Tuning a nanobody against a sugar ABC transporter ATPase

Target, from a Paraburkholderia sugar ABC transporter ATPase (possibly a single domain): MIYASSARSASSIANCLEGRLPRVHTSRDGNTTELSVGSRPDESYFVTLTPNGHGSVIRVTHGASASNDPPEEELRYAVARCTT

Starting nanobody: EVQLVESGGGLVQAGGSLRLFCAASGFKGELILWAWLRQAPGKRREWVADIFFDGIILYADSVKDRFTISRDNAKNTVSLQMNSLKPEDTAIYFCARIELTGGSTLWDSENVRTYWGQGTQVTVSS

Folding the sequences together gives this model.
């Protein structure tokens, strides 16, 4: 999976990912922001954003299904662009 | 036709270093990224590192601070410097080159081509 830290806020990262990735749904539970990426019920990825100091920790996991939509490299590029 | 050739693999003791190389020829599309992936015995292929067309680099958490990806655009090569190697790094390492075809600027399945090398074995003894 991807594990990264960023100086950007969780809301800034979430907004960036929503603009770069298809079929994103965002929810919040306490201080944690979770984004699902892909079509229900077969979302390919889940992104978890947790505050850490002035920035955020980003954790990405594959969904339960075997689907890879969008392609994993598209997801990685979006994460890289949105966390720097 | 795009061809990728990896080299630099081998046997090394834990704590040692290796440098992998991958050279491309015959490519026609615009570069999206170079990637290194690896496959350990009995496991699925695992992403290791990317270097994107704009120079952005991303590492898998398991190799961060130990591995360094770099490229030479003039020679169409990518390399992976692997330091502080652990037995868990034992795998076949593959380079990949992902390109946009046809002048498109958008990534989708019709405009993206992925090319793979045949892999190079890295074995880290304890």

The site centers on a target helix carrying acidic Glu73 and Glu74, basic Arg76 and Arg81, aromatic Tyr77 and small Ala80. Target Pro71 and Thr84 flank it, and nearby strands contribute Met1 through Ala4 and Arg59. Numbering is sequential along each chain and follows no antibody scheme.

All structures and outcomes here are computational predictions, not measurements. Each candidate is built on, and compared with, the best design so far: the incumbent.

Problem: Does Asp54→Thr in CDR2 reduce the binder's affinity for the target?

Solution: Yes, predicted affinity decreases. Asp54 forms a salt bridge with target Arg81, which neutral threonine cannot replace. That loss may be the cause, though the candidate has no reliable pose to inspect.

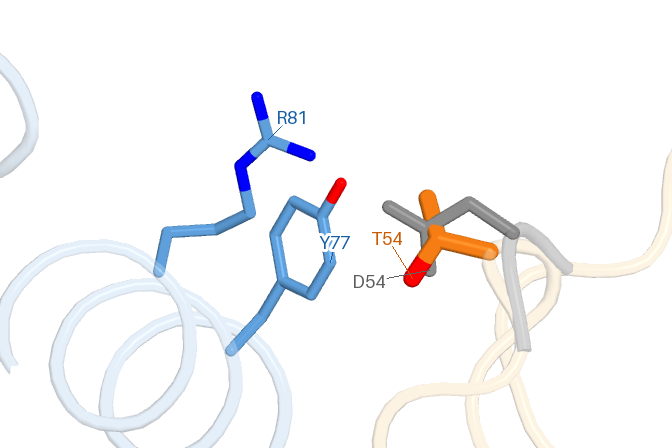
Asp54→Thr beside target Tyr77 and Arg81, with the old side chain gray, the new one orange and target residues blue. Throughout, dashed lines are the polar contacts of just the one model drawn; the text follows the consensus of the predictions, so the two can differ.

Problem: Would Asp50→Ser in CDR2 strengthen the binder's grip?

Solution: No, it greatly weakens the modelled grip. Asp50 rests against target Arg76 and pairs with its charge. Serine is shorter and uncharged, so it probably gives up both roles, and the candidate cannot be placed with confidence.

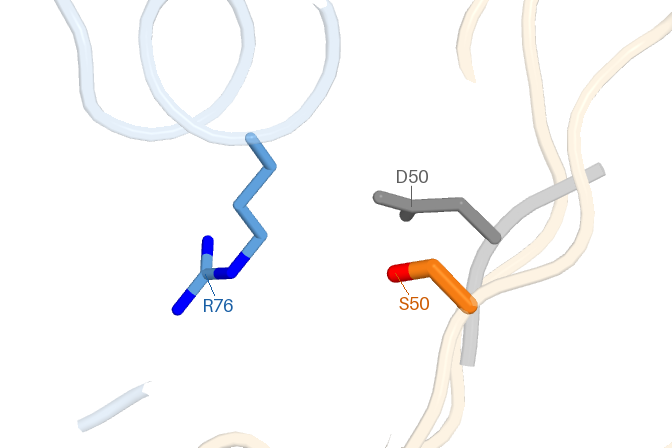
Asp50→Ser beside target Arg76.

Problem: Does the Thr101→Ile variant show enhanced affinity over the incumbent?

Solution: No, computed affinity is comparable. Neither side chain keeps a steady hold on the target from this CDR3 position, so the added hydrophobic surface seems to go unused. The starting design stays.

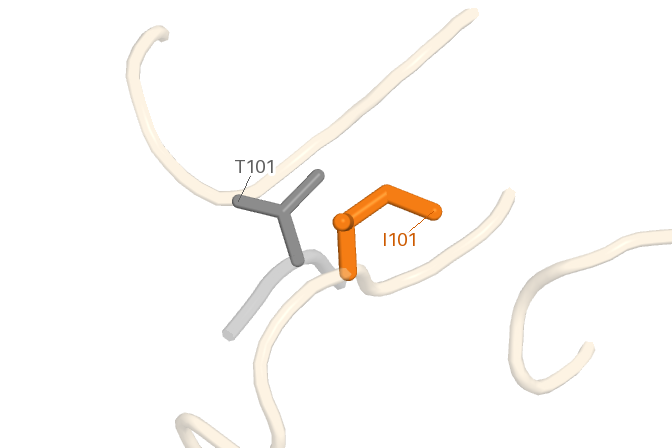
Thr101→Ile, with no target residue close enough to draw.

Problem: Is the candidate with Ile56→Phe and Leu58→Met a stronger binder?

Solution: No, it is predicted to be weaker. In CDR2, Ile56 lies against target Ala80 and Leu58 against target Arg76. A bulky ring or a more flexible chain could spoil that fit, but the new pose is uncertain and the mutations cannot be judged separately.

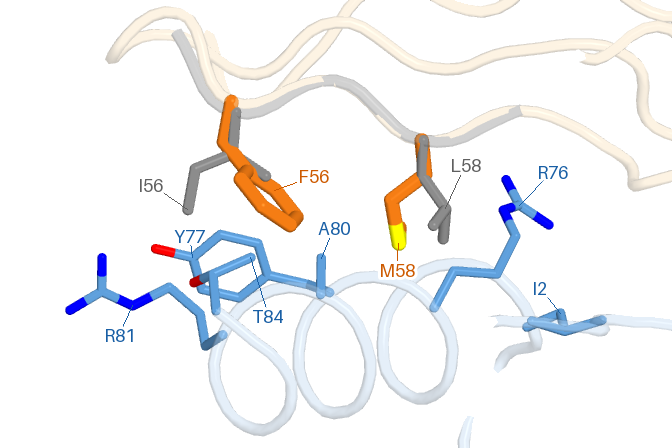
Ile56→Phe and Leu58→Met laid onto the earlier pose, near target Ile2, Arg76, Ala80 and Thr84.

Problem: Does Ile56→Val lower the binder's affinity?

Solution: No, predicted affinity rises sharply. Valine keeps the contact with target Ala80 and adds target Thr84. Elsewhere, binder Phe53 moves from target Tyr77 to Arg81, while binder Ile32 and Ile98 meet target Tyr77 and Glu73, respectively. Trimming a methyl group may let CDR2 settle more comfortably against the end of the helix. This candidate becomes the incumbent.

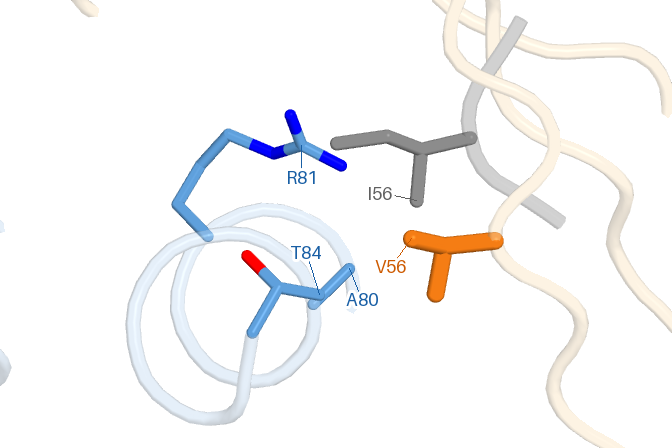
Ile56→Val beside target Ala80, Arg81 and Thr84.

Problem: Would Leu58→Asp with Leu106→Gln tighten the grip?

Solution: No, the computed grip is far weaker, and no dependable pose emerges. Leu58 packs against target Arg76, whereas Leu106 in CDR3 only grazes target Arg20. Aspartate might look like a good partner for arginine, but it removes nonpolar packing. That is a plausible cause, though this pair does not isolate it.

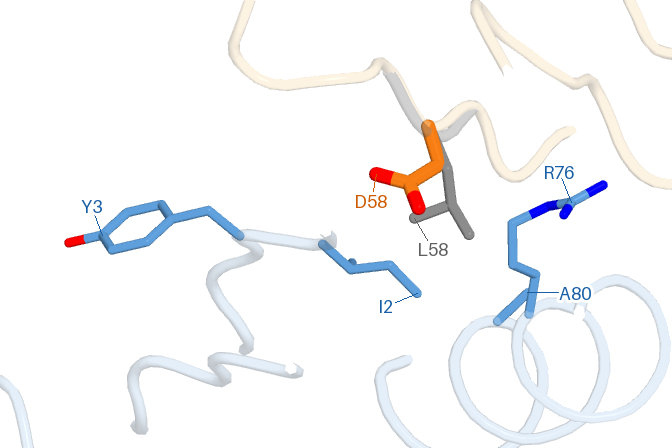
Leu58→Asp laid onto the earlier pose, near target Ile2, Tyr3, Arg76 and Ala80.

Problem: Does Trp107→Lys in CDR3 enhance affinity over the incumbent?

Solution: No, expected affinity is diminished. Tryptophan covers target Glu73, Glu74 and Tyr77 and hydrogen-bonds to Glu74. Lysine keeps only Glu74, now with a salt bridge. Binder Tyr59 gains a backbone hydrogen bond to target Tyr3, and binder Asp61 pairs with target Arg59, although binder Lys64 brings a like charge near that arginine. The new bonds apparently cannot replace the broad ring.

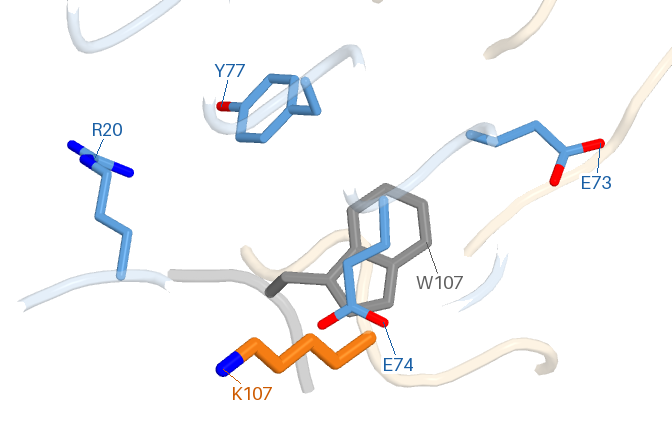
Trp107→Lys among target Arg20, Glu73, Glu74 and Tyr77.

Problem: Is the candidate with Ile98→Leu and Leu106→Gln a stronger binder?

Solution: Yes, it is predicted to be stronger. In CDR3, residue 98 still sits against target Glu73 and residue 106 still brushes target Arg20, while binder Phe52 loses its contact with target Arg76. These contacts do not explain the gain. Both mutations carry forward.

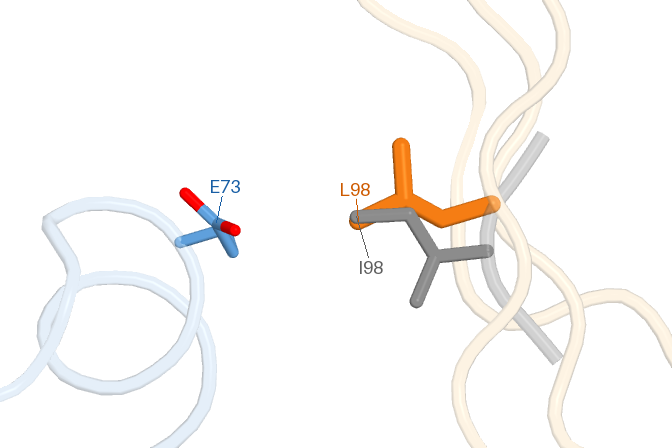
Ile98→Leu beside target Glu73.

Problem: Do Asp54→Thr, Leu98→Ile and Ser109→Ile together reduce affinity?

Solution: No, modelled affinity increases, and the pose shifts. Residue 54 trades its salt bridge with target Arg81 for packing against target Thr84. Residue 98 leaves target Glu73 and only skims target Tyr77, while Ile109 in CDR3 settles onto that glutamate, where serine had no lasting contact. Binder Leu33 reaches target Tyr77, and binder Trp107 gains packing and a backbone hydrogen bond with target Arg81.

Asp54→Thr was unfavorable alone in the starting design, so either its effect depends on context or the other mutations outweigh it. This combination is the new incumbent.

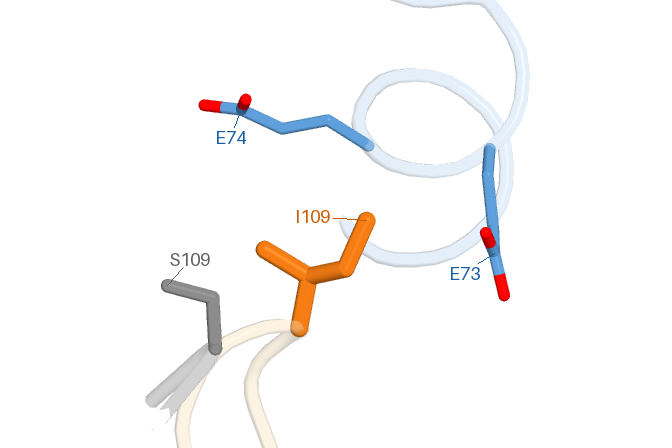
Ser109→Ile near target Glu73 and Glu74, with the old binder laid onto the new pose.

Problem: Would Val56→Ile with Ile109→Pro strengthen the grip?

Solution: No, the predicted grip weakens greatly. Ile56 still meets target Ala80 and Thr84, but Pro109 lets go of target Glu73. Some earlier contacts return, while the packing by binder Leu33 and Thr54 and the backbone bond from Trp107 disappear. Extra bulk at 56, proline's constrained backbone, or both could be responsible.

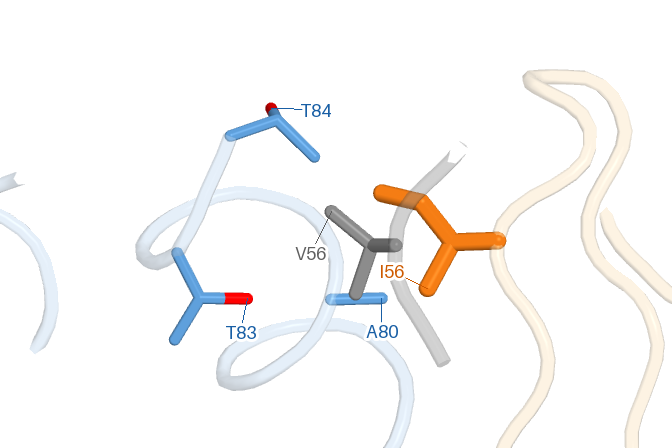
Val56→Ile beside target Ala80, Thr83 and Thr84.

Problem: Does the candidate with Val56→Tyr and Ile109→Asn show enhanced affinity?

Solution: No, computed affinity is much diminished. Tyr56 retains target Ala80 and Thr84 and adds a hydrogen bond to target Thr83, but polar Asn109 leaves target Glu73 and scarcely reaches Glu74. The pose shifts, and binder Tyr59 loses its backbone bond to target Tyr3. The added hydrogen bond seems poor compensation for these losses.

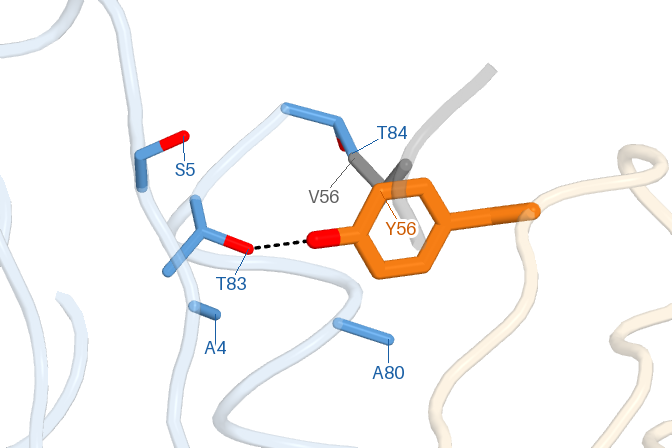
Val56→Tyr among target Ala4, Ser5, Ala80, Thr83 and Thr84.

Problem: Is the Ile109→Val variant a stronger binder?

Solution: No, it is predicted to be far weaker. Valine is just a methyl group smaller, yet it no longer holds target Glu73. Binder Leu33 loses its packing, and Tyr59 and Trp107 their backbone bonds, despite new contacts elsewhere. This candidate isolates position 109 and suggests that isoleucine's reach helps support the wider interface.

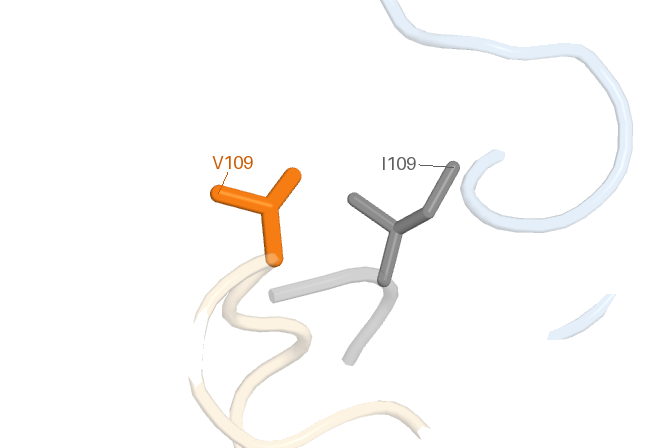
Ile109→Val, with the old binder laid onto the new pose and no target residue near enough to draw.

Problem: Do Val56→Tyr and Asp108→Ile reduce affinity?

Solution: Yes, expected affinity drops steeply. Val56 fits against target Ala80 and Thr84, while Asp108 in CDR3 lightly touches target Tyr77 and Arg81. Tyrosine may be too large for valine's place, but without a trustworthy pose the cause remains open.

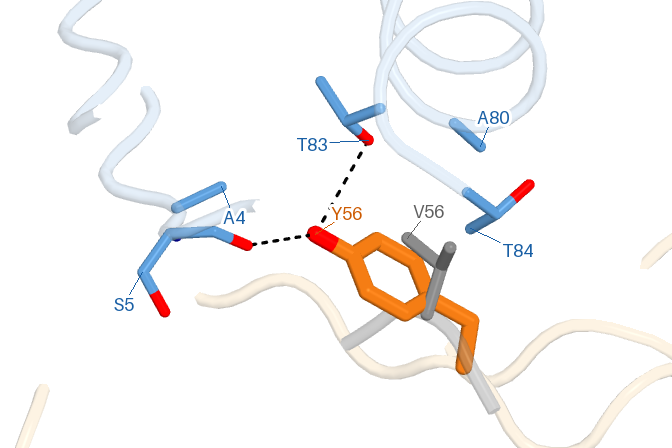
Val56→Tyr near target Ala4, Ala80, Thr83 and Thr84.

Problem: Would Leu58→Ile with Gln106→Glu improve the binder's hold?

Solution: No, the modelled hold is much weaker, and the pose is unresolved. Leu58 leans on target Arg76, while Gln106 only grazes target Arg81. Isoleucine branches closer to the backbone than leucine, which could disturb the packing, though the added charge at 106 is not separately tested.

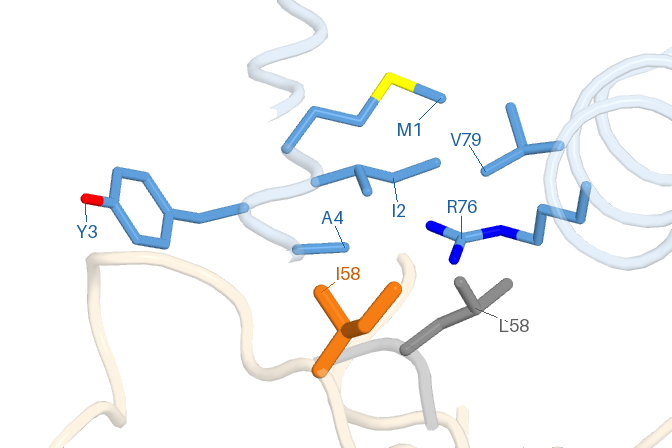
Leu58→Ile near target Ile2, Tyr3, Arg76 and Val79.

Problem: Do Thr54→Tyr, Val56→Tyr and Val112→Tyr enhance affinity over the incumbent?

Solution: No, computed affinity is greatly diminished. Thr54 and Val56 nestle against target Thr84, with Val56 also on target Ala80, and Val112 in CDR3 rests on target Tyr77. Large rings may crowd places that suit compact side chains, though no reliable pose shows which mutation matters.

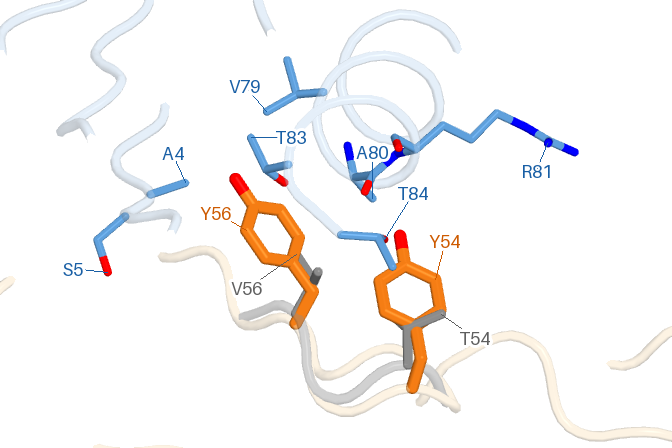
Val56→Tyr and Thr54→Tyr laid onto the earlier pose, near target Ala80, Arg81, Thr83 and Thr84.

Problem: Is the candidate with Gln106→Glu and Asp108→Thr a stronger binder?

Solution: Yes, it is predicted to be stronger. Glu106 has no stable target contact, and residue 108 now brushes target Glu74 and Tyr77 instead of Tyr77 and Arg81. Their neighbors change more: binder Ile109 adds packing with target Pro71 and a backbone hydrogen bond to target Glu74, and binder Thr105 takes over from Trp107 in bonding to target Arg81.

Removing an acid near target Glu74 may help the loop settle. Both mutations carry forward, and the tolerance of Glu106 here casts suspicion on its earlier partner, Leu58→Ile.

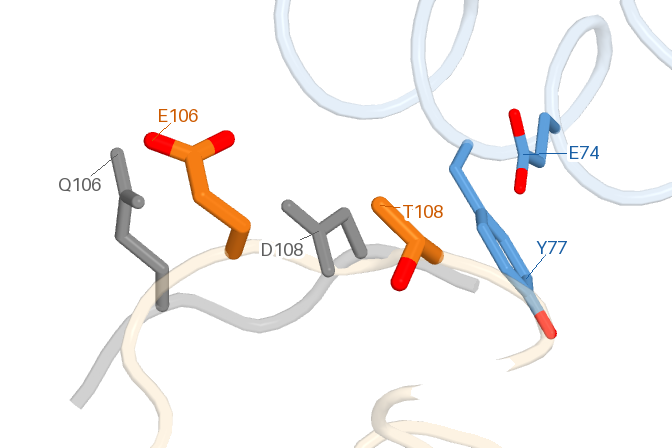
Asp108→Thr and Gln106→Glu with target Glu74 and Tyr77, the old binder laid onto the new pose.

Problem: Do Tyr59→Glu and Ile109→His reduce affinity?

Solution: Yes, modelled affinity falls sharply. Glu59 in CDR2 keeps the backbone hydrogen bond to target Tyr3 and adds packing there. His109, however, gives up isoleucine's hold on target Pro71, Glu73 and Glu74. That loss looks the likelier cause, although the mutations come together.

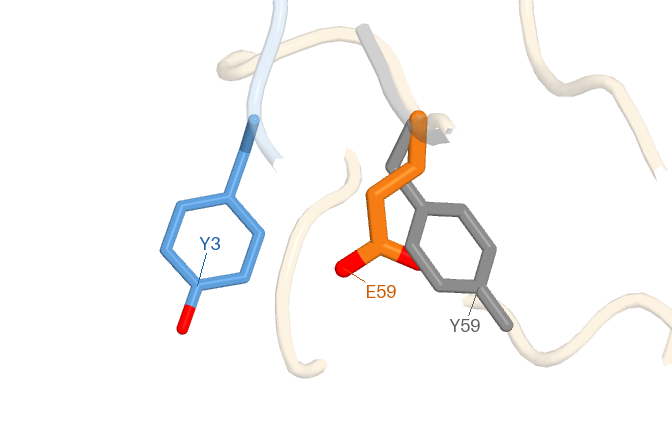
Tyr59→Glu beside target Tyr3.

Problem: Would Leu33→Gly, Ile57→Leu and Asn111→Gly strengthen the grip?

Solution: No, predicted binding stays roughly where it was. Gly33 in CDR1 loses leucine's contact with target Tyr77, but binder Ile98 and Val112 move onto that ring and may compensate. Residue 57 still skims target Tyr3 and Ala4, and residue 111 has no lasting contact either way. The incumbent stays.

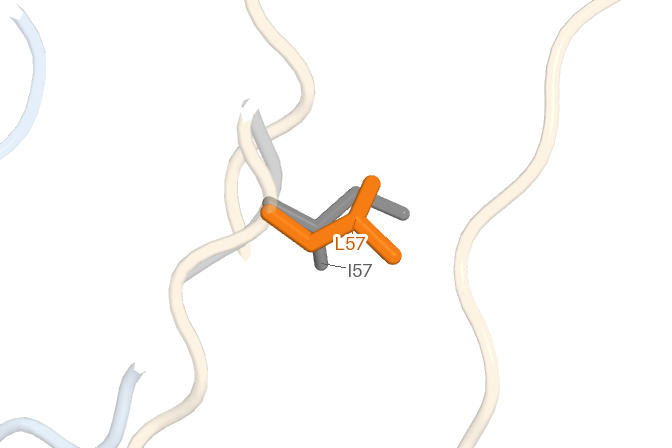
Ile57→Leu, with no target residue close enough to draw.

Problem: Does the candidate with Glu30→Ser, Leu100→Lys and Ile109→Pro show enhanced affinity?

Solution: No, expected affinity is diminished. Residues 30 and 100 make no persistent target contact before or after. Pro109 still lies against target Glu74, but loses target Pro71 and Glu73 and the backbone hydrogen bond. Proline has less reach than isoleucine and no backbone NH to donate, which may explain the decline.

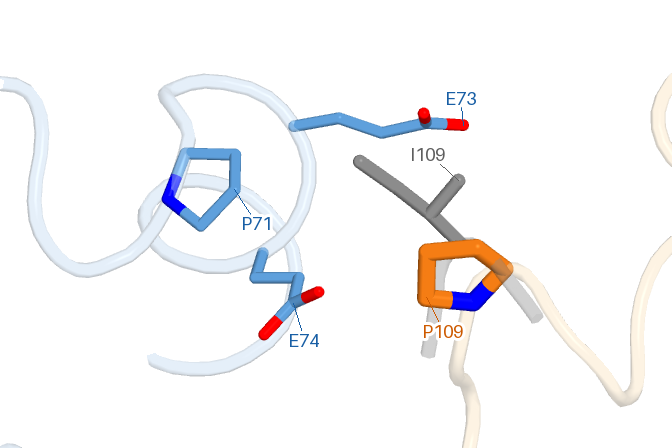
Ile109→Pro near target Pro71, Glu73 and Glu74.

The best design overall is the candidate that introduces Gln106→Glu and Asp108→Thr: EVQLVESGGGLVQAGGSLRLFCAASGFKGELILWAWLRQAPGKRREWVADIFFTGVILYADSVKDRFTISRDNAKNTVSLQMNSLKPEDTAIYFCARIELTGGSTEWTIENVRTYWGQGTQVTVSS

Relative to the start, it carries Asp54→Thr, Ile56→Val, Leu106→Glu, Asp108→Thr and Ser109→Ile. Its predicted binding is far stronger, and its interface is modelled with confidence.

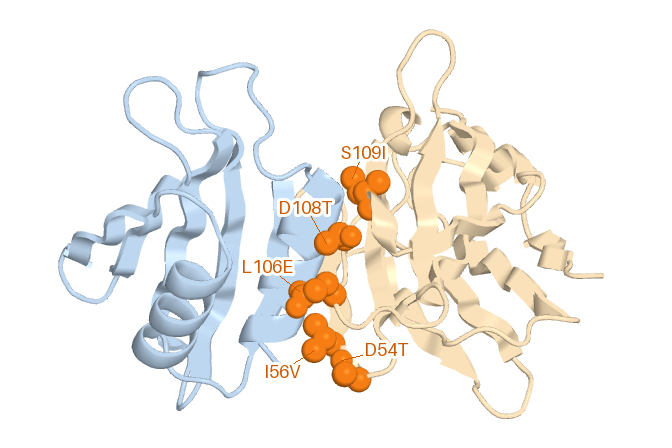
The final complex, with the target pale blue, the binder pale orange and side chains that differ from the start as orange spheres.

The predictions favor a binder that fits closely along the target helix. At one end, they favor isoleucine at binder position 109, against target Pro71, Glu73 and Glu74. At the other, they favor compact Val56 against target Ala80 and Thr84, with binder Thr54 alongside in this pose. Between them, target Arg76 suits an acid at binder position 50 and nonpolar packing from binder Leu58 and Trp47, while the rings of binder Phe52 and Trp107 cover target Tyr77. Binder Tyr59 and Asp61 extend the interface through backbone bonds to target Tyr3 and Met1.

The predictions discourage removing the charge at binder position 50, replacing the ring at 107 with lysine, or shortening Ile109. Candidates with larger residues at 56, replacements for Leu58, or proline or polar residues at 109 also fare worse, though always in combination with other mutations.